Q: What surface does this minibinder cover on its target, the prephenate dehydratase domain of Petunia hybrida arogenate dehydratase 2?

The target sequence is RVAYQGVRGAYSESAAEKAYPNCEAVPCEQFDTAFEAVERWLVDRAVLPIENSLGGSIHRNYDLLLRHRLHIVGEVKLAIRHCLLANNGVKIEDLKRVLSHPQALAQCENNLTKLGLVREAVDDTAGAAKYIAFQQLKDAGAVASLAAARIYGLNVLAQDIQDDSDNVTRFLMLAR

The starting binder is MRKYDAVRYFLWEDKNKPPVILIIIRYKDENGNFDGYEVLIFRDPSKEQREELKKYAEEIEKKI

Predicted complex (target, then binder):
Amino acid sequence: RVAYQGVRGAYSESAAEKAYPNCEAVPCEQFDTAFEAVERWLVDRAVLPIENSLGGSIHRNYDLLLRHRLHIVGEVKLAIRHCLLANNGVKIEDLKRVLSHPQALAQCENNLTKLGLVREAVDDTAGAAKYIAFQQLKDAGAVASLAAARIYGLNVLAQDIQDDSDNVTRFLMLAR
Amino acid sequence: MRKYDAVRYFLWEDKNKPPVILIIIRYKDENGNFDGYEVLIFRDPSKEQREELKKYAEEIEKKI
């Protein structure tokens, strides 16, 4: 069992699966919860993003590493490939807005501007995909991973919409 | 002048990959408020460098 912060379809889930194939990935609402799950023997490992090649260091996660007594046992890099997702039957010309994490929206700024979409920030990429799917929104898309499209049954209107192709997030693997 | 607030030394060795050392230093100002991080990463350090870096982190810890 490998804890991560987010919901099913998050990039952190993909990182956990890359590091530990066939693992049971366990979503946590907050990073603190993932750390505590390892400390309390509820899971075997956690994955923690610490740096993105475009967005830089994730300072909050350094503080968690300082405050907790977990060990780093490995590292995995994950190429970040943003997709424009929408519900079945929705075309790009039907979209008025796009939801995602602020960092993901910023990483896709040029492509989203070319499409004329209003950017709406939410807490995470996979959560945006989940939201449009569960609410059956026809005027909104999401920026998220290909994995999120598969999980929530969404169509991929465009792949690799990030402005810079060298978009990599580094994750640390934590253990007791 | 900023002061040391916290430090952690990490060393890990993944299969078929060189070892990695990560040192995280948190600073505070003279009022005790957060004053930034310093993050040092050393890939494939020698055994002597591992000892040197571990002592470096220990000396910072003594000043906290």
């Amino acid at each position: 069992r490998v804890a991560y912060q987010g919901v099913r379809g998050a990039y952190s889930e993909s990182a956990a699966e890359k590091a530990y194939p066939n693992c049971e990935a366990v979503p946590c609402e907050q990073f603190d919860t993932a750390f505590e799950a390892v400390e309390r023997w509820l899971v075997d490992r956690a994955v923690l993003p610490i740096e993105n090649s475009l967005g830089g260091s994730i300072h909050r996660n350094y503080d968690l590493l300082l405050r907790h007594r977990l060990h780093i046992v490995g590292e995995v890099k994950l190429a970040i490939r943003h997709c424009l997702l929408a519900n079945n039957g929705v075309k790009i010309e039907d979209l008025k807005r796009v939801l995602s994490h602020p960092q993901a929206l910023a990483q896709c700024e040029n492509n989203l501007t070319k499409l004329g979409l209003v950017r709406e920030a939410v807490d995470d990429t996979a959560g945006a995909a989940k939201y449009i799917a569960f609410q059956q929104l026809k005027d909104a898309g999401a920026v998220a991973s290909l994995a999120a499209a598969r999980i929530y049954g969404l169509n991929v209107l465009a792949q690799d919409i990030q402005d810079d192709s060298d978009n990599v997030t580094r994750f640390l693997m934590l253990a007791r | 002048m900023r002061k040391y607030d916290a430090v952690r030394y990490f060393l890990w060795e993944d299969k078929n990959k060189p070892p990695v050392i990560l040192i995280i230093i948190r600073y505070k100002d003279e009022n005790g408020n957060f004053d930034g991080y310093e993050v040092l990463i050393f890939r494939d350090p020698s055994k002597e460098q591992r000892e040197e870096l571990k002592k470096y982190a220990e000396e910072i810890e003594k000043k906290i």

A: Three binder strands lie across a target helix bearing H59, Y62, D63, L65 and L66, the loop from H68 to L70, and strands that include I72 through E75, R170 and L172. The patch mixes hydrophobic side chains with charges and accessible backbone. All structures here are computed, and each change in binding reflects a model's assessment of the interface rather than a measurement.

Q: What does Y to I at position 37 of the binder do?

A: The design is predicted to bind better and becomes the current lead. On the third strand, tyrosine rests against target H59 and Y62, whereas isoleucine meets D63. Binder L22 also gains contact with target Y62, while binder A6 loses target L66, so the benefit may come from a shift in packing.

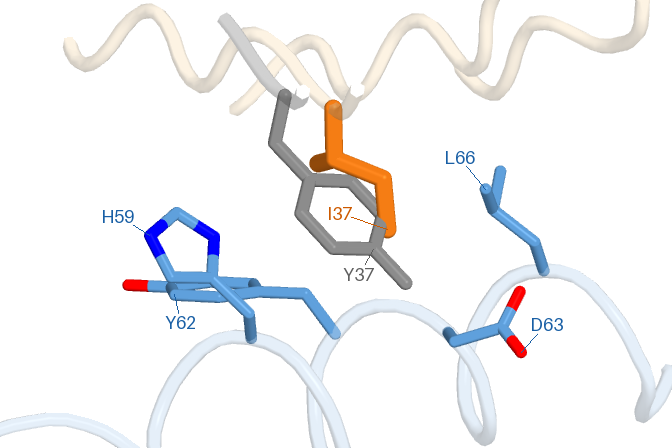
Y to I at position 37, with the old side chain gray, the new one orange, and target H59, Y62, D63 and L66 blue. Throughout, dashed lines are the polar contacts of just the one model drawn; only those that persist from model to model count as bonds in the text.

Q: What about R to K at position 8, I to Y at 37 and V to I at 39?

A: Predicted affinity is about the same, so the lead stays. On the first strand, lysine keeps arginine's hydrogen bonds to the target backbone at L65 and H68 but misses L70. Binder Y37 regains its old contacts and hydrogen bonds to target D63, while binder I39 meets target Y62 as valine does.

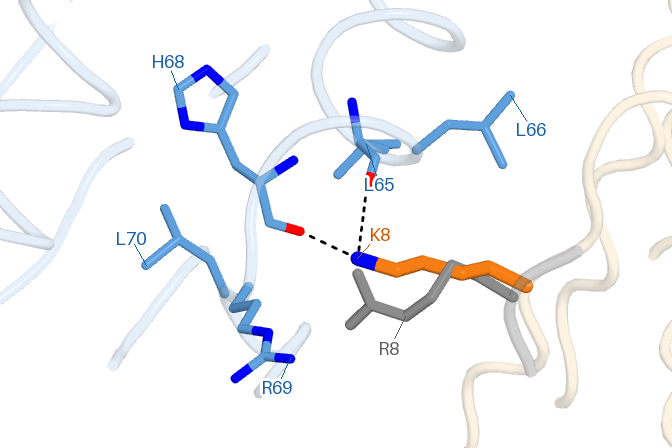
R to K at position 8, beside target L65, L66, H68, R69 and L70.

Q: And R to E at position 8, W to S at 12 and I to L at 41?

A: The modelled interface deteriorates sharply, leaving no reliable placement for the binder. Glutamate cannot donate arginine's hydrogen bonds, and serine is too small to cover target I72, V73, G74 and L172 as tryptophan does. Either loss could matter.

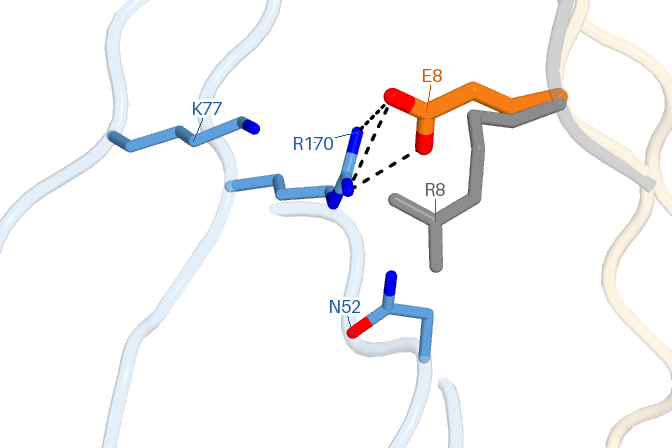
R to E at position 8, with the lead overlaid on the new pose, near target N52, K77 and R170.

Q: How do K to E at position 17, L to M at 22 and I to Y at 37 fare?

A: The design is predicted to bind about as well, and is set aside. Binder loop position 17 loses a faint contact with target E75. On the second strand, methionine trades leucine's packing against target Y62 for glancing contacts with L65, I72 and L172, while tyrosine returns to H59 and Y62.

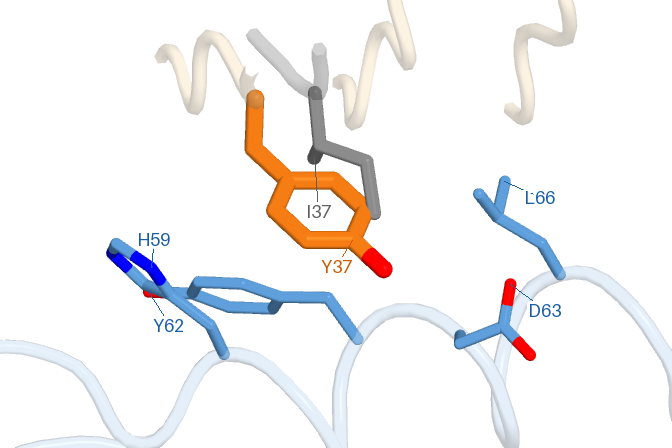
I to Y at position 37, beside target H59, Y62, D63 and L66.

Q: What of R to K at position 8, K to P at 15 and L to A at 53?

A: Predicted affinity holds roughly steady, and the lead remains. Lysine bonds to the target backbone at L65, L66 and H68, suggesting that another positively charged donor can stand in for arginine. Binder positions 15 and 53 have no lasting target contact before or after.

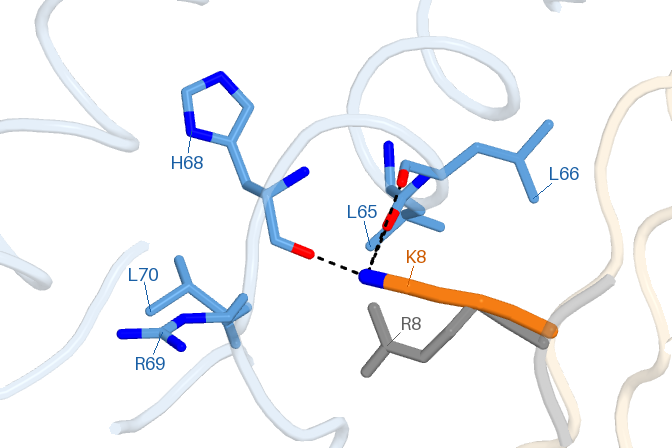
R to K at position 8, with target L65, L66, H68, R69 and L70.

Q: What follows from D to E at position 14, I to Y at 37 and I to T at 41?

A: The modelled interface improves, and all three replacements enter the current lead. In the binder's loop, aspartate only grazes the target, but the longer glutamate lies against G74 and hydrogen bonds to the E75 backbone. On the third strand, threonine exchanges a faint contact with target Y62 for a hydrogen bond to R170. Tyrosine rests on target H59 and Y62 and bonds to the H59 backbone. The new polar contacts plausibly help, though no single replacement can take the credit.

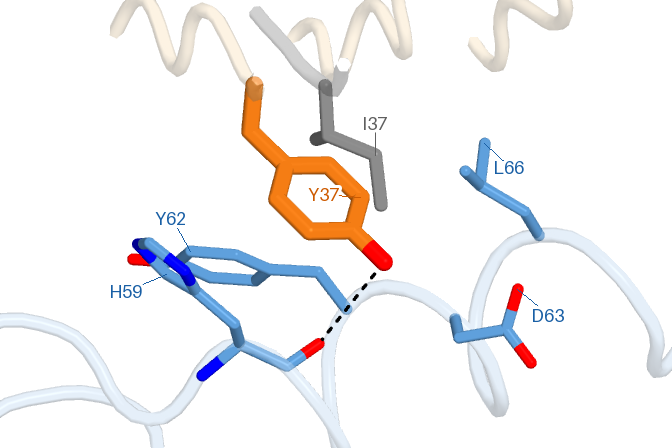
I to Y at position 37, with target H59, Y62, D63 and L66.

Q: And L to M at position 22, K to R at 54 and E to N at 61?

A: Predicted affinity hardly moves, so none is kept. Methionine adds light contacts with target I50 and Y62, but the hydrogen bonds to H59 and R170 disappear. Positions 54 and 61, on the binder's helix, make no steady target contact.

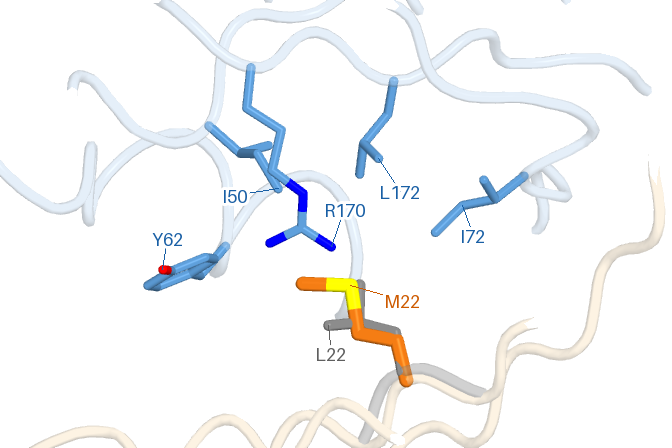
L to M at position 22, among target I50, Y62, I72, R170 and L172.

Q: What about I to V at position 21, L to M at 22 and Q to E at 49?

A: This design is predicted to bind much like the lead, which stays. Of these positions, only 22 reaches the target, where methionine additionally brushes I50. Binder Y37 gains packing against target D63 and L66, while the bonds to H59 and R170 are lost.

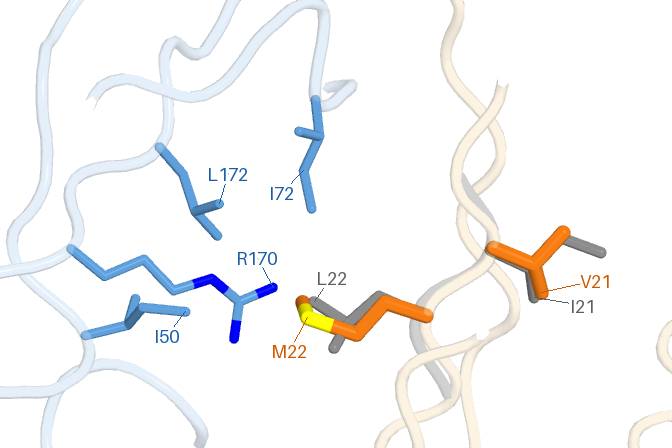
L to M at position 22 and I to V at 21, with target I50, I72, R170 and L172.

Q: What does W to S at position 12 do alone?

A: Predicted affinity decreases steeply, and no dependable pose remains. Tryptophan's broad rings extend from the first strand over target I72, V73, G74 and L172. Serine offers little nonpolar surface, so this isolated replacement points to binder W12 as an anchor.

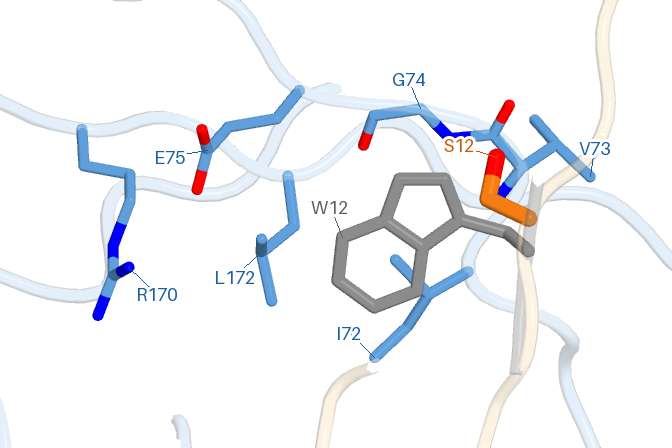
W to S at position 12, beside target I72 through E75, R170 and L172.

Q: How about L to V at position 22, Y to Q at 37 and R to N at 43?

A: The design is predicted to bind far worse, and its placement is uncertain. It gives up both the aromatic ring against target H59 and Y62 and the charge that forms a salt bridge with E75. Their costs cannot be separated from that of the valine.

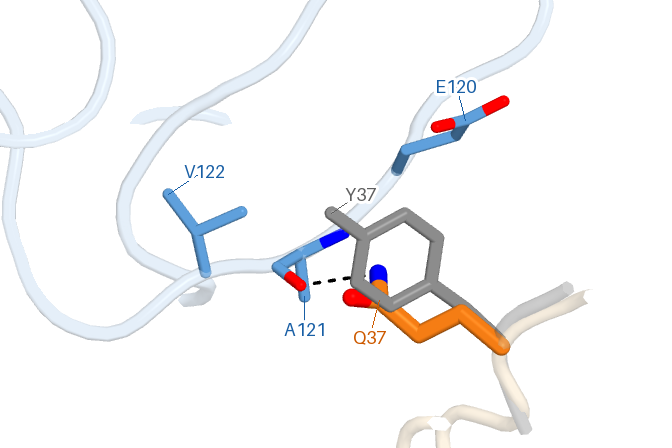
Y to Q at position 37, with the lead overlaid on the new pose, near target E120, A121 and V122.

Q: And A to I at position 6, F to M at 10, W to H at 12 and R to N at 26?

A: The modelled interface deteriorates severely, with no trustworthy pose. In the lead, phenylalanine covers target L65 and I72, alanine meets L66, and arginine pairs with D63. Losing that charge along with much of the aromatic surface at binder positions 10 and 12 probably removes several supports at once.

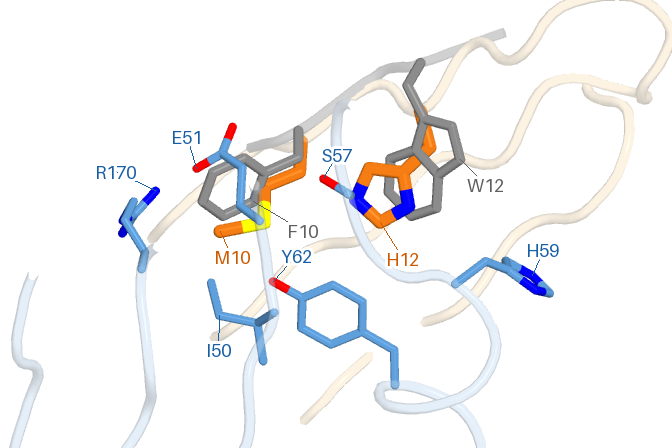
W to H at position 12 and F to M at 10, with the lead overlaid on the new pose, near target I50, H59, Y62 and R170.

Q: What comes of I to V at position 21, L to M at 22 and E to N at 61?

A: Predicted affinity is essentially unchanged, as is the lead. Methionine skims target I72, R170 and L172 just as leucine does, and the other two make no steady contact. Extra packing by binder Y37 again accompanies lost bonds to target H59 and R170.

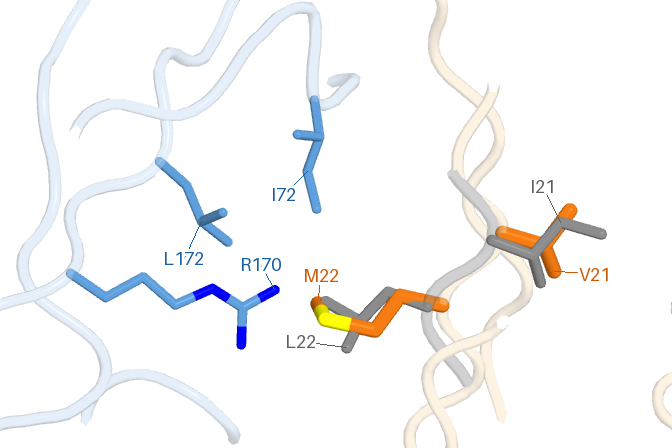
L to M at position 22 and I to V at 21, with target I72, R170 and L172.

Q: What about I to V at position 24?

A: It is predicted to bind worse, though with some doubt. This second-strand isoleucine sits against target Y62, L65 and L66. Valine, one carbon smaller, no longer reaches L65, which may leave the hydrophobic patch less well filled.

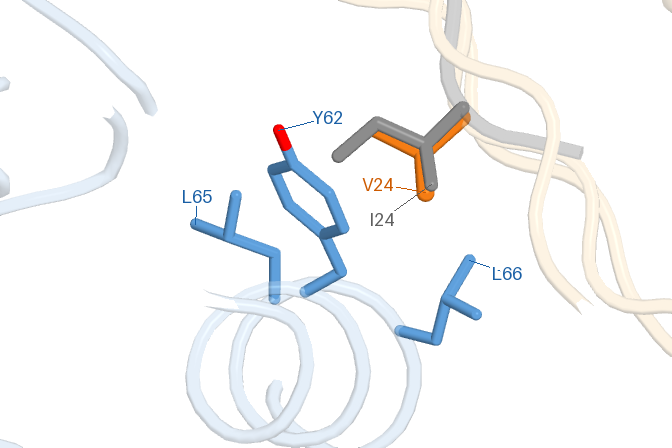
I to V at position 24, beside target Y62, L65 and L66.

Q: And V to R at position 7?

A: Predicted affinity decreases. Either first-strand residue only grazes target L66, so direct contacts do not explain the result. The effect may be indirect, since binder R26 loses its packing against target L66 and binder Y37 loses its bond to target H59.

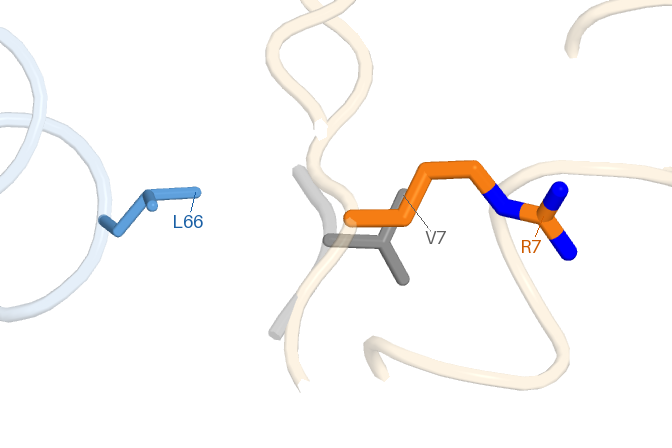
V to R at position 7, with target L66.

Q: How do M to G at position 1, L to M at 22, K to R at 54 and E to N at 61 fare?

A: The modelled interface improves slightly, making this the current lead. Methionine 22 adds light contacts with target I50 and L65, and binder T41 keeps its bond to target R170. Only the glycine distinguishes this from an earlier neutral design, yet it has no steady target contact, so the small gain lacks a clear explanation.

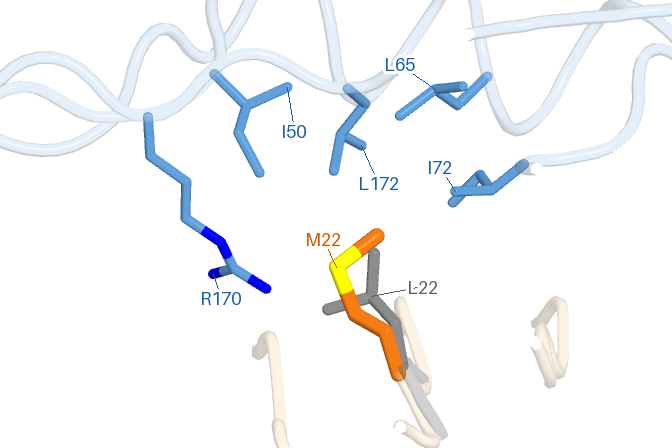
L to M at position 22, among target I50, L65, I72, R170 and L172.

Q: What of E to R at position 14, I to M at 24, R to H at 26 and Y to V at 37?

A: Predicted affinity decreases greatly, and the binder cannot be placed with confidence. The replaced residues supply the bond to the target's E75 backbone, the salt bridge to D63 and much of the packing on its helix. The damage may be cumulative.

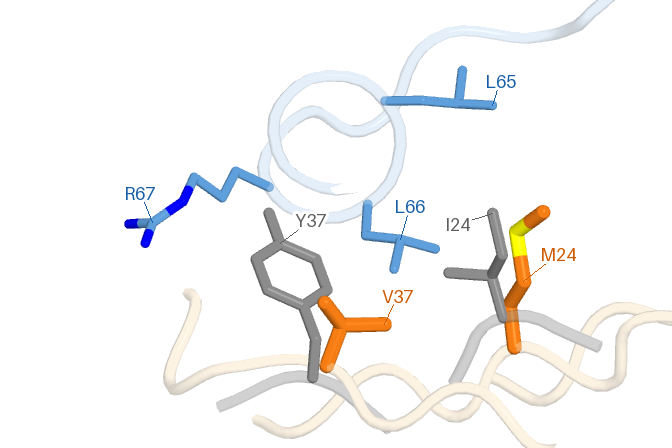
Y to V at position 37 and I to M at 24, with the lead overlaid on the new pose, near target L65, L66 and R67.

Q: And R to D at position 8, W to R at 12 and E to Y at 14?

A: This design is predicted to bind far worse, without a reliable pose. Aspartate cannot donate hydrogen bonds to the target's loop backbone, and arginine brings charge where tryptophan covers hydrophobic side chains. Both are plausible causes, and the tyrosine's share is unknown.

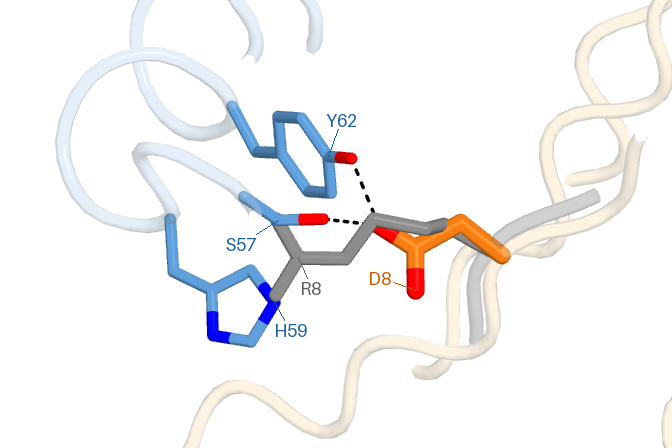
R to D at position 8, with the lead overlaid on the new pose, near target S57, H59 and Y62.

Q: What does E to K at position 14 do by itself?

A: The modelled interface deteriorates. Lysine lies against target V73, G74 and M173 but loses glutamate's hydrogen bond to the E75 backbone. Glutamate can accept a bond from a backbone NH and lysine's side chain cannot, which likely outweighs the added packing.

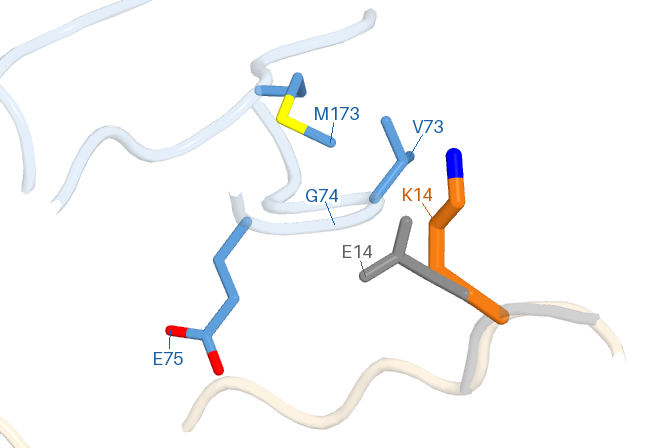
E to K at position 14, beside target V73, G74, E75 and M173.

Q: What about R to W at position 8, W to M at 12, R to W at 26 and T to E at 41?

A: Predicted affinity decreases drastically, leaving the pose unresolved. Tryptophans are unlikely to reproduce the arginines' bonds to the target's loop and D63, and methionine lacks the anchor's flat rings. Threonine's bond to target R170 is also at stake, so blame cannot be assigned to one replacement.

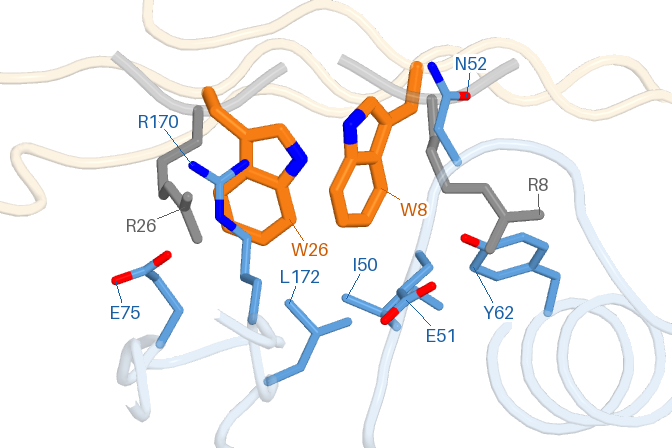
R to W at positions 8 and 26, with the lead overlaid on the new pose, near target I50, Y62, E75, R170 and L172.

Q: Which design is best overall?

A: It is the current lead: GRKYDAVRYFLWEEKNKPPVIMIIIRYKDENGNFDGYEVLTFRDPSKEQREELRKYAEEINKKI

It carries M to G at position 1, D to E at 14, L to M at 22, I to T at 41, K to R at 54 and E to N at 61, with the original tyrosine back at 37. It is predicted to bind far better than the start, with moderate confidence in the modelled interface.

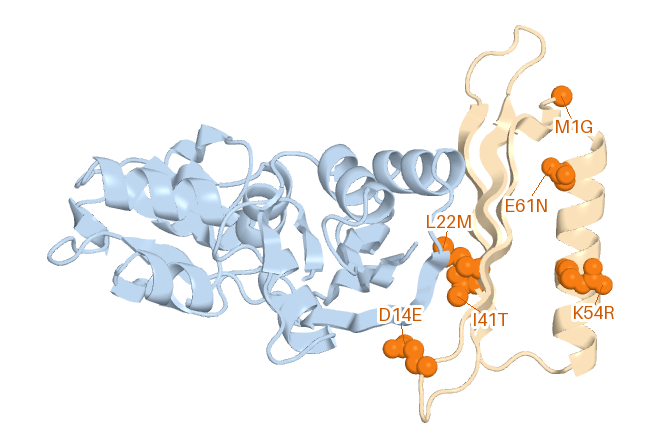
The final complex, with the target pale blue, the binder pale orange and side chains that differ from the start as orange spheres.

Q: What does this target want from a binder?

A: The predictions favor broad hydrophobic coverage. Binder W12, over the target strands, has the clearest support. Binder F10, I24 and V39 extend that coverage onto the target helix, with isoleucine probably preferable to valine at 24. Position 37 accepts tyrosine or isoleucine, depending on the accompanying replacements.

Around that core, they favor a positive hydrogen bond donor, arginine or lysine, at binder position 8 and an acceptor with glutamate's reach at 14, both meeting target backbone. Binder R26, T41 and R43 pair with target D63, R170 and E75 respectively, though no design isolates their contributions. The predictions argue against serine at binder position 12, lysine at 14, arginine at 7, and changing the chemistry of several main contacts at once.